Target, a bacterial plasmid stabilization protein: MRLVITEKAEKDLAGLDRRTSQRIRDAFDVMITNVNMVDLKKLKGTRDRWRLRVGDYRVLLQIVGDEATVYALRVKHRKEAYK

Starting design, a 94-residue minibinder: GLEDLVDELNALAEEMIEKDADKEAILEASKDIFAKYGVDVEIFKNKEEYGLKNLPGAYVLKDKDGNYYLFAEDITWYAAKNKAEFDEVIADLQ

This is the structural model for those sequences.
Amino acid sequence: MRLVITEKAEKDLAGLDRRTSQRIRDAFDVMITNVNMVDLKKLKGTRDRWRLRVGDYRVLLQIVGDEATVYALRVKHRKEAYK
Amino acid sequence: GLEDLVDELNALAEEMIEKDADKEAILEASKDIFAKYGVDVEIFKNKEEYGLKNLPGAYVLKDKDGNYYLFAEDITWYAAKNKAEFDEVIADLQ
């Protein structure tokens, strides 16, 4: 499984404090190593969008192909999701 | 079906994003996809009714068969067959 963090997701992460941003990046490493160790849910209404939960933050993901590439699209706080 | 419609909407959005199109341009171009599927949609203006306070910039559309569509800030289309499923889509994004 390969992770690509999009420019928009990188900007989202840059807007968080350093500890929070690092916690989310660590969760990405855990997800890539063992997908069963993270809080991941397939989103209804699309074929390939997923949500990763890290504390009070949500990461919108797109999983392409046979789970070979995962794109991190956005990172949002639970109450500000998808701003 | 609805899944095929949503897949085409998202394929167009992804193609247009690669060409630096803005959200409004993508929404306008998406009308051709809806027309291809014979779907006539109306954009809902009351975002608060659908809990969109936390989804600024999102568009909610509805067709006459009761299907709901969300065009979210992540430039992704989501669809649901009814209000209950649509509420789940909104909740999953929060």

The site on the target is rich in lysine and arginine. It spans a loop from L43 to D48, strand residues including K41, R49, R58, L60, L73 and R74, the tail around Y82, and a patch from T6 to K11. The binder faces it with helices 1 and 3, strand 4 and nearby loops.

Binding has not been measured, and all structures and effects here are computed predictions. Each variant is compared with the reference, the best design up to that point. Mutations are always in the binder.

## Variant 1: T76N

Binder T76, on strand 4, packs against target R49. With asparagine there, the design ranks higher and becomes the reference. N76 hydrogen-bonds to target R49 and packs on target L60, while binder V6 gains contact with target T46. The amide probably reaches the arginine better than threonine's short hydroxyl does.

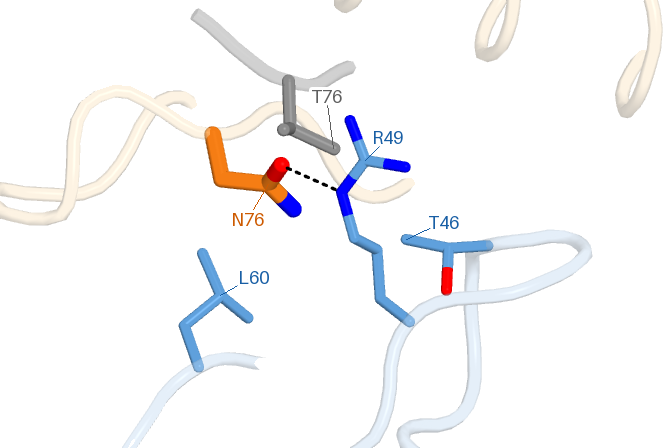
T76N near target T46, R49 and L60, with the old side chain gray, the new one orange and target residues blue. Dashes in these pictures mark polar contacts in a single prediction; some don't hold up in repeat predictions, and the text doesn't count them.

## Variant 2: A79K

Binder A79, on strand 4, forms a backbone hydrogen bond with target G45. Lysine makes binding much less likely, by the model, and is rejected. No reliable complex is predicted. A long, positive side chain may be hard to accommodate so close to a basic loop.

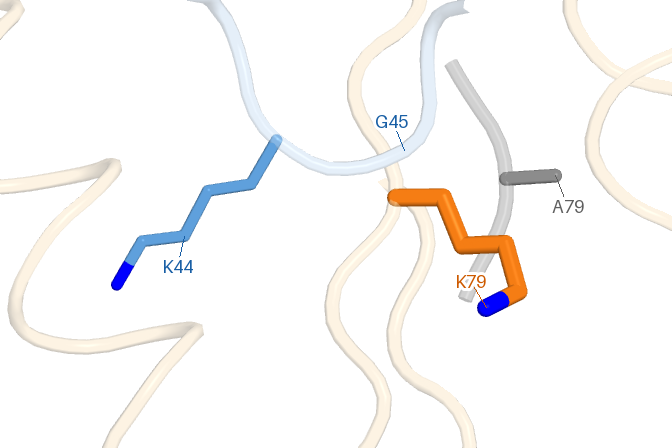
A79K with target K44 and G45.

## Variant 3: E3N and I75D

In the binder, E3 on helix 1 packs and forms a salt bridge with target R47, and I75 on strand 4 only grazes target R74. The pair is expected to help, and both mutations enter the reference. N3 keeps the packing without the salt bridge, while D75 forms one with target R74. An acid plausibly suits that arginine better than isoleucine, though neither mutation is tested alone.

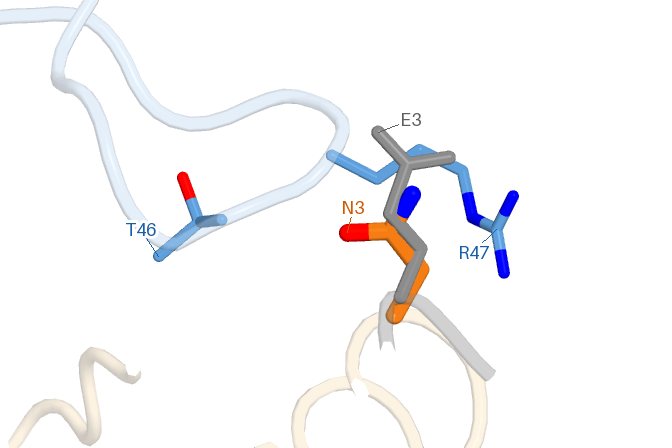
E3N with target T46 and R47.

## Variant 4: E14Q

Binder E14, on helix 1, forms a salt bridge with target R49. The glutamine variant ranks higher and is carried forward. Q14 gives up that bridge and only brushes target T6 and L73, so the contacts do not explain the gain.

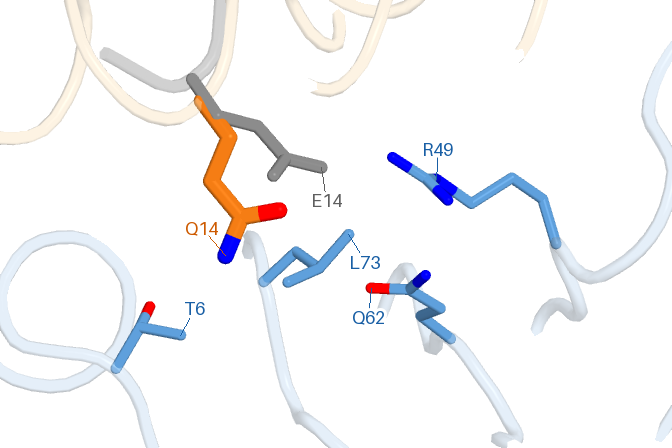
E14Q with target T6, R49, Q62 and L73.

## Variant 5: P56W and E88L

Binder P56 lies in a loop, without consistent target contact in this reference, and binder E88 on helix 3 packs against target K44. Together the mutations rank far lower and are discarded. The model cannot place the binder with confidence. Exchanging a rigid proline for bulky tryptophan could disturb the loop, but its effect is not isolated.

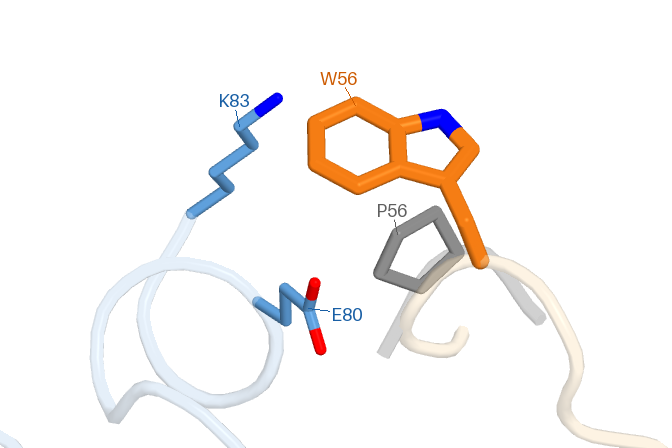
P56W laid onto the earlier design's pose, with target E80 and K83.

## Variant 6: D4Q and A79I

Binder D4, on helix 1, pairs with target R47, and binder A79 holds the backbone bond to target G45. These mutations are expected to hurt, so the reference stands. Q4 loses the salt bridge. I79 keeps the backbone bond, but neighboring Y78 stops packing on target G45. The lost charge, the added bulk or both could be responsible.

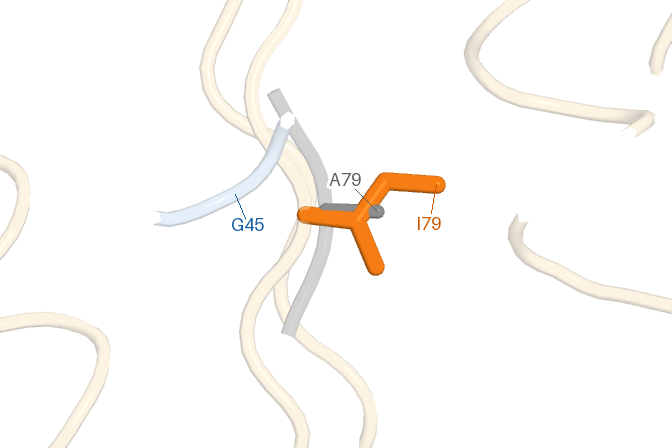
A79I with target G45.

## Variant 7: E73V

Binder E73, in a loop, rests against target E80. Valine leaves the ranking about the same and is not adopted. V73 packs on target A81 instead, and binder E18 gains a hydrogen bond to target T6. In this reference, position 73 appears not to need a charge.

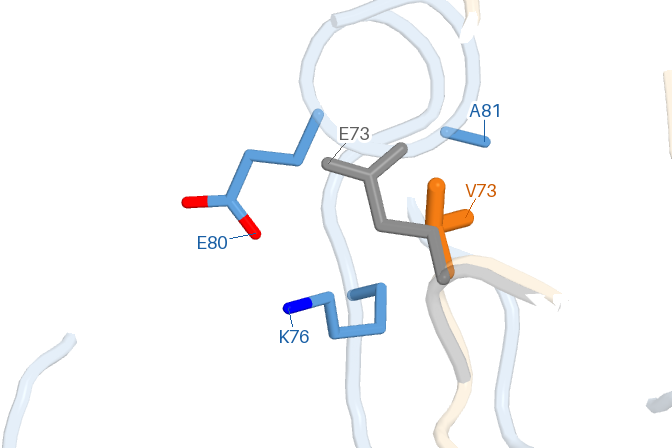
E73V with target K76, E80 and A81.

## Variant 8: E18G

Binder E18, on helix 1, sits near the like charge of target E7. With glycine, binding is about as likely as before, by the model, and the reference is unchanged. G18 has no lasting target contact, while binder Q14 packs on target L73. Any relief from repulsion may be offset by glycine's poor fit in a helix.

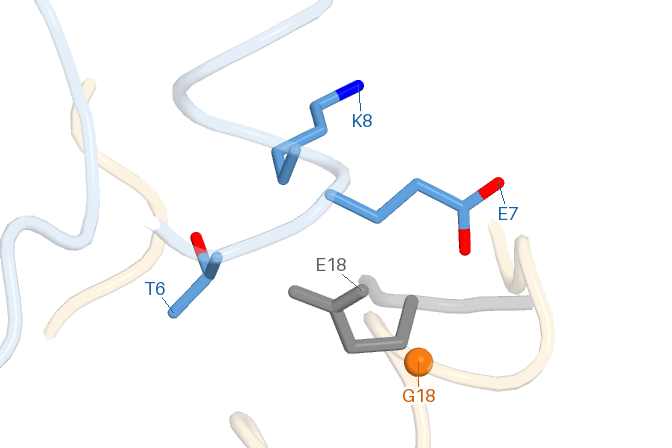
E18G with target T6, E7 and K8.

## Variant 9: E88A

Binder E88 packs against target K44. Alanine is expected to make little difference and is not retained. A88 still touches that lysine, and binder D92 now packs on it too, suggesting that the acid at 88 is dispensable.

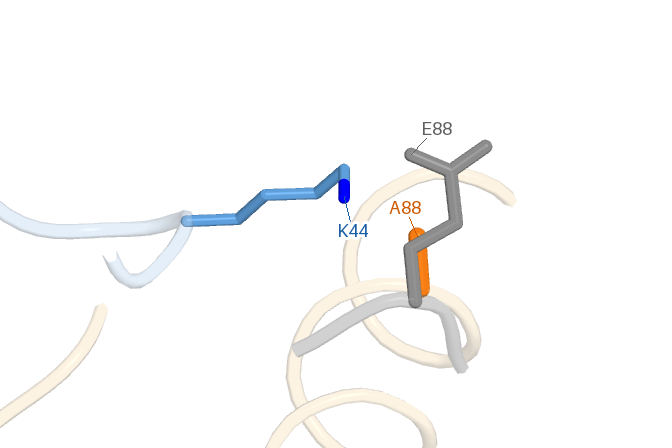
E88A with target K44.

## Variant 10: D74Y and E88L

Binder D74, in the loop before strand 4, packs on target L60, and binder E88 on target K44. The variant ranks level with the reference, which stays. Y74 spreads across target R58, L60, R74, K76 and A81, and L88 keeps the lysine contact. Broader packing brings no net gain here. The tolerance of E88L also points to P56W as the likelier problem in variant 5.

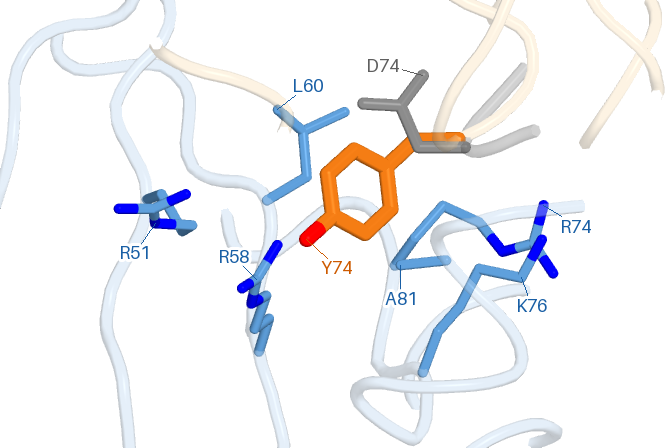
D74Y with target R51, R58, L60, R74, K76 and A81.

## Variant 11: I17V and D74E

Binder I17, on helix 1, packs against target K8, and binder D74 against target L60. By the model, this variant is more likely to bind, and it becomes the reference. V17 preserves its contact. E74 adds a salt bridge to target R58 and packs on target L60 and R74, while binder E18 gains hydrogen bonds to target T6 and the E7 backbone. Glutamate's longer reach is a plausible explanation, although I17V may contribute.

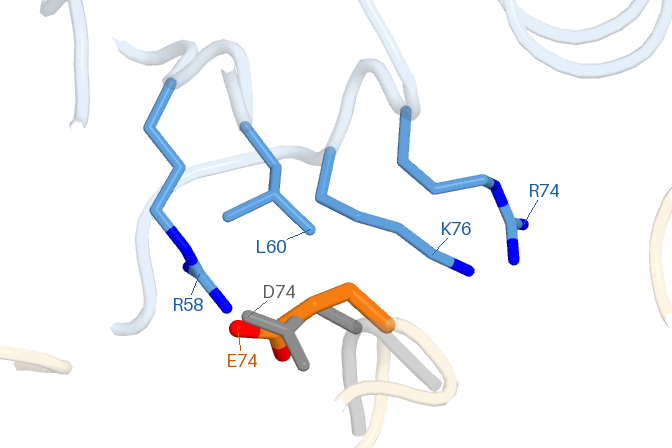
D74E with target R58, L60, R74 and K76.

## Variant 12: N54D and V89L

Binder loop residue N54 skims target K79, E80 and Y82, and binder V89 on helix 3 packs against target K44. The combination ranks lower and is dropped. D54 remains marginal and forms no salt bridge, while L89 makes only slight contact with target K44. Looser packing there may account for part of the decline.

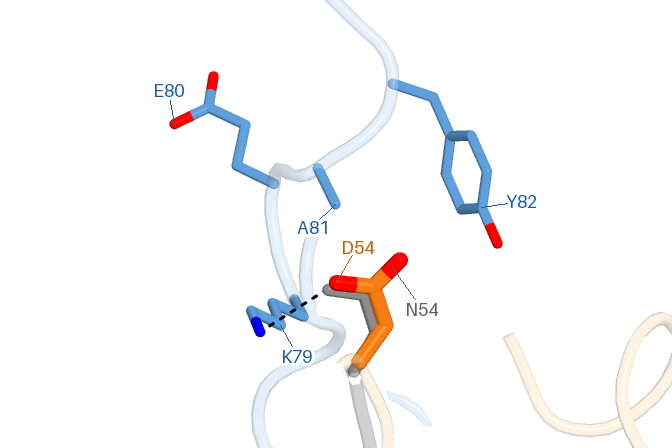
N54D with target K79, E80, A81 and Y82.

## Variant 13: N10A and E73L

Binder N10, on helix 1, packs against target R49, and binder E73 now forms a salt bridge with target K79. The mutations are expected to hurt substantially, and neither is kept. A10 hardly reaches target R49, and L73 shifts to target A81 and Y82. Binder N3 and V6 also lose their contacts with target R47 and T46. The earlier tolerance of E73V casts suspicion on N10A, but E73 had no salt bridge to lose in that reference.

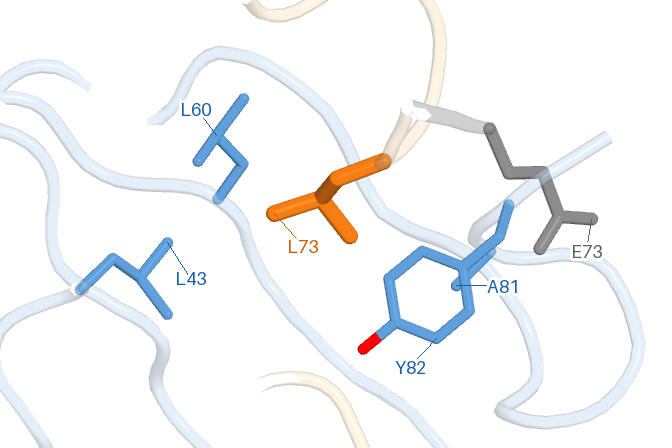
E73L with target L43, L60, A81 and Y82, the old binder laid onto the new pose.

## Variant 14: W77E

Binder W77, on strand 4, touches target G45 and T46 only lightly. Glutamate ranks far lower and is rejected, with no dependable pose predicted. Such slight contacts do not explain the drop. The tryptophan may instead support the binder's own fold and position the strand.

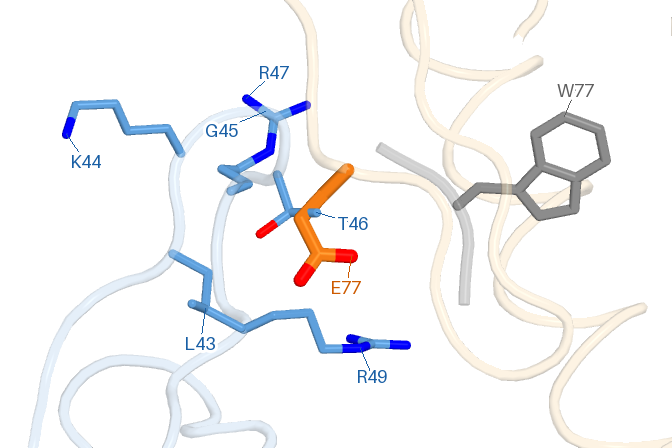
W77E laid onto the earlier design's pose, with target L43, K44, G45, T46, R47 and R49.

## Variant 15: E74Q and D92I

Binder E74 forms a salt bridge with target R58, and binder D92 on helix 3 pairs with target K41 and K44. The model finds this variant far less likely to bind, so both acids stay. It yields no trustworthy complex. Removing negative charge from separate parts of a basic site is a likely cause, though the mutations' shares are unknown.

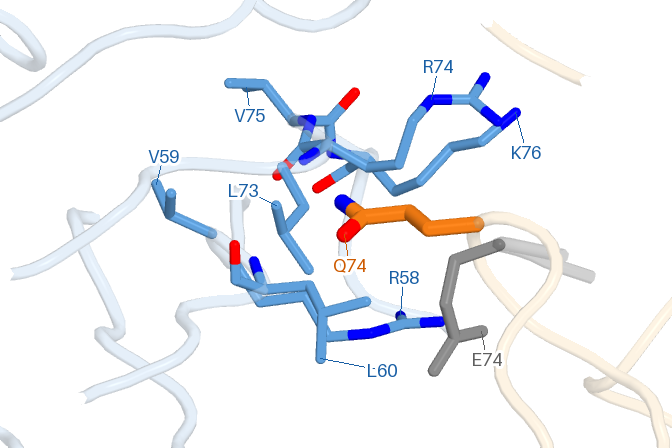
E74Q laid onto the earlier design's pose, with target R58, V59, L60, L73, R74, V75 and K76.

## Variant 16: N54D and A79V

Binder N54 lies at the fringe of the target's tail, and binder A79 bonds to the backbone of target G45. This pairing ranks lower and is set aside. D54 only grazes target Y82, and V79 keeps the backbone bond. Every larger residue tried at 79 accompanies a decline, suggesting limited room. However, N54D also appears in variant 12 and could be costly itself.

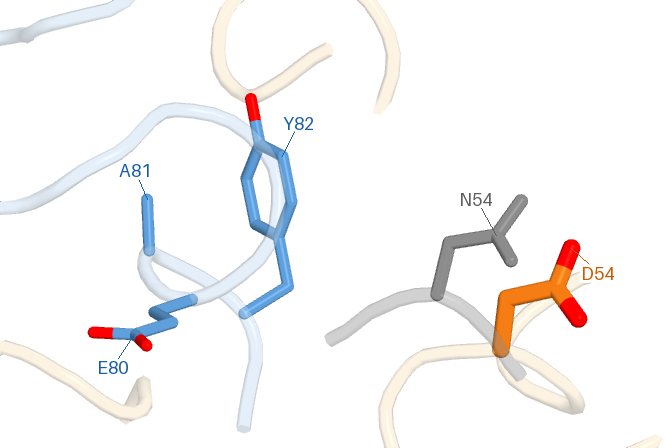
N54D with target E80, A81 and Y82.

## Variant 17: Y78Q

Binder Y78, on strand 4, lies across target L43, G45 and T46. Glutamine is expected to hurt greatly, and tyrosine is retained. Q78 still packs on target L43 and hydrogen-bonds to the target K44 backbone, but no longer covers G45 and T46. The broad aromatic ring probably seats this loop in a way a flexible amide cannot.

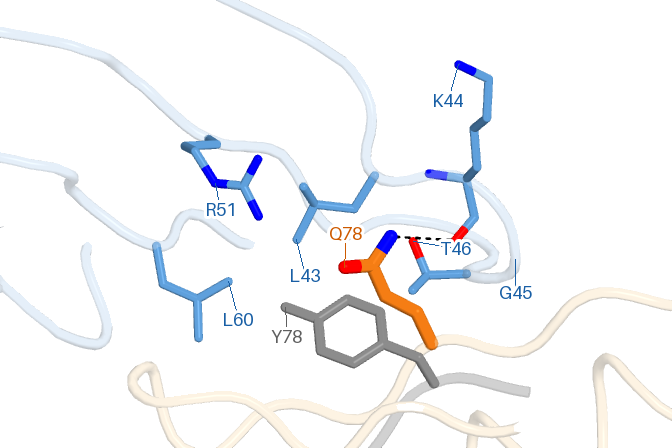
Y78Q with target L43, K44, G45, T46, R51 and L60.

## Variant 18: D7S

Binder D7, on helix 1, packs and forms a salt bridge with target R47, near the like charge of target D48. With serine the design ranks much lower, and the reference holds. S7 hydrogen-bonds to target R47, but binder N3, V6 and Y78 lose packing on the surrounding loop. The salt bridge appears to anchor this region, outweighing any repulsion.

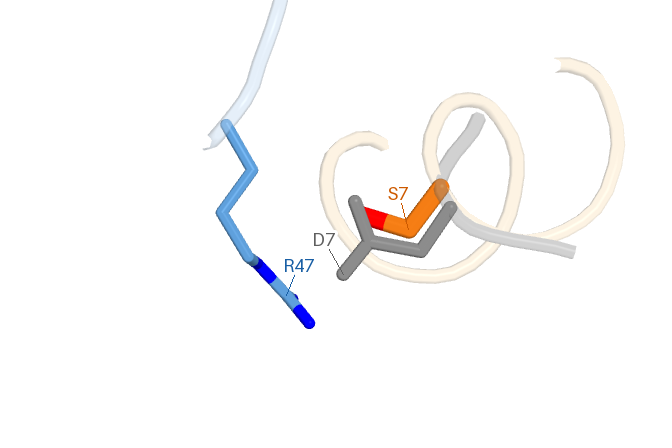
D7S with target R47.

## Variant 19: Q14V and E18H

Binder Q14 packs on target L73, and binder E18 hydrogen-bonds to target T6 and the backbone of E7 and K8. The ranking hardly moves, and neither mutation is adopted. V14 only brushes target R49 and L73, and H18 target E7. As with E18G, this edge of the interface seems permissive.

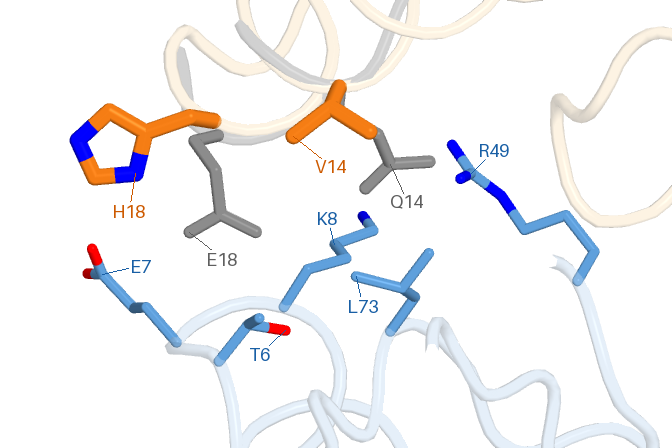
E18H and Q14V with target T6, E7, K8, R49 and L73.

## The final design and the target's preferences

The best design is variant 11, which carries E3N, E14Q, I17V, D74E, I75D and T76N. It ranks far above the starting design, and its interface is predicted with confidence.

Final sequence: GLNDLVDELNALAQEMVEKDADKEAILEASKDIFAKYGVDVEIFKNKEEYGLKNLPGAYVLKDKDGNYYLFAEEDNWYAAKNKAEFDEVIADLQ

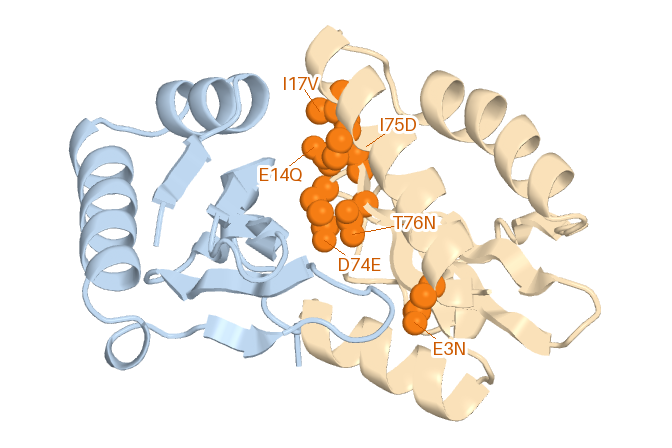
The final complex, with the target pale blue, the binder pale orange and side chains that differ from the start as orange spheres.

The predictions favor a binder that holds the target loop from L43 to R47. In the binder, that means an aromatic Y78 across the loop, a small A79 beside target G45, an acidic D7 against target R47, and W77 left intact. An amide at binder position 76 suits target R49.

They also favor well-placed acids: binder E74 toward target R58, D75 toward target R74, D92 toward target K41 and K44, and D4 toward target R47. Support for these comes from paired mutations, as does the case for keeping binder N10, N54, P56 and V89.

Negative charge is not favored everywhere. Binder position 14 does better with glutamine than glutamate, and positions 18 and 88 tolerate uncharged replacements. The predictions argue most clearly against lysine at binder position 79, glutamate at 77, and trading the ring at 78 or the acid at 7 for a neutral hydrogen-bonding side chain.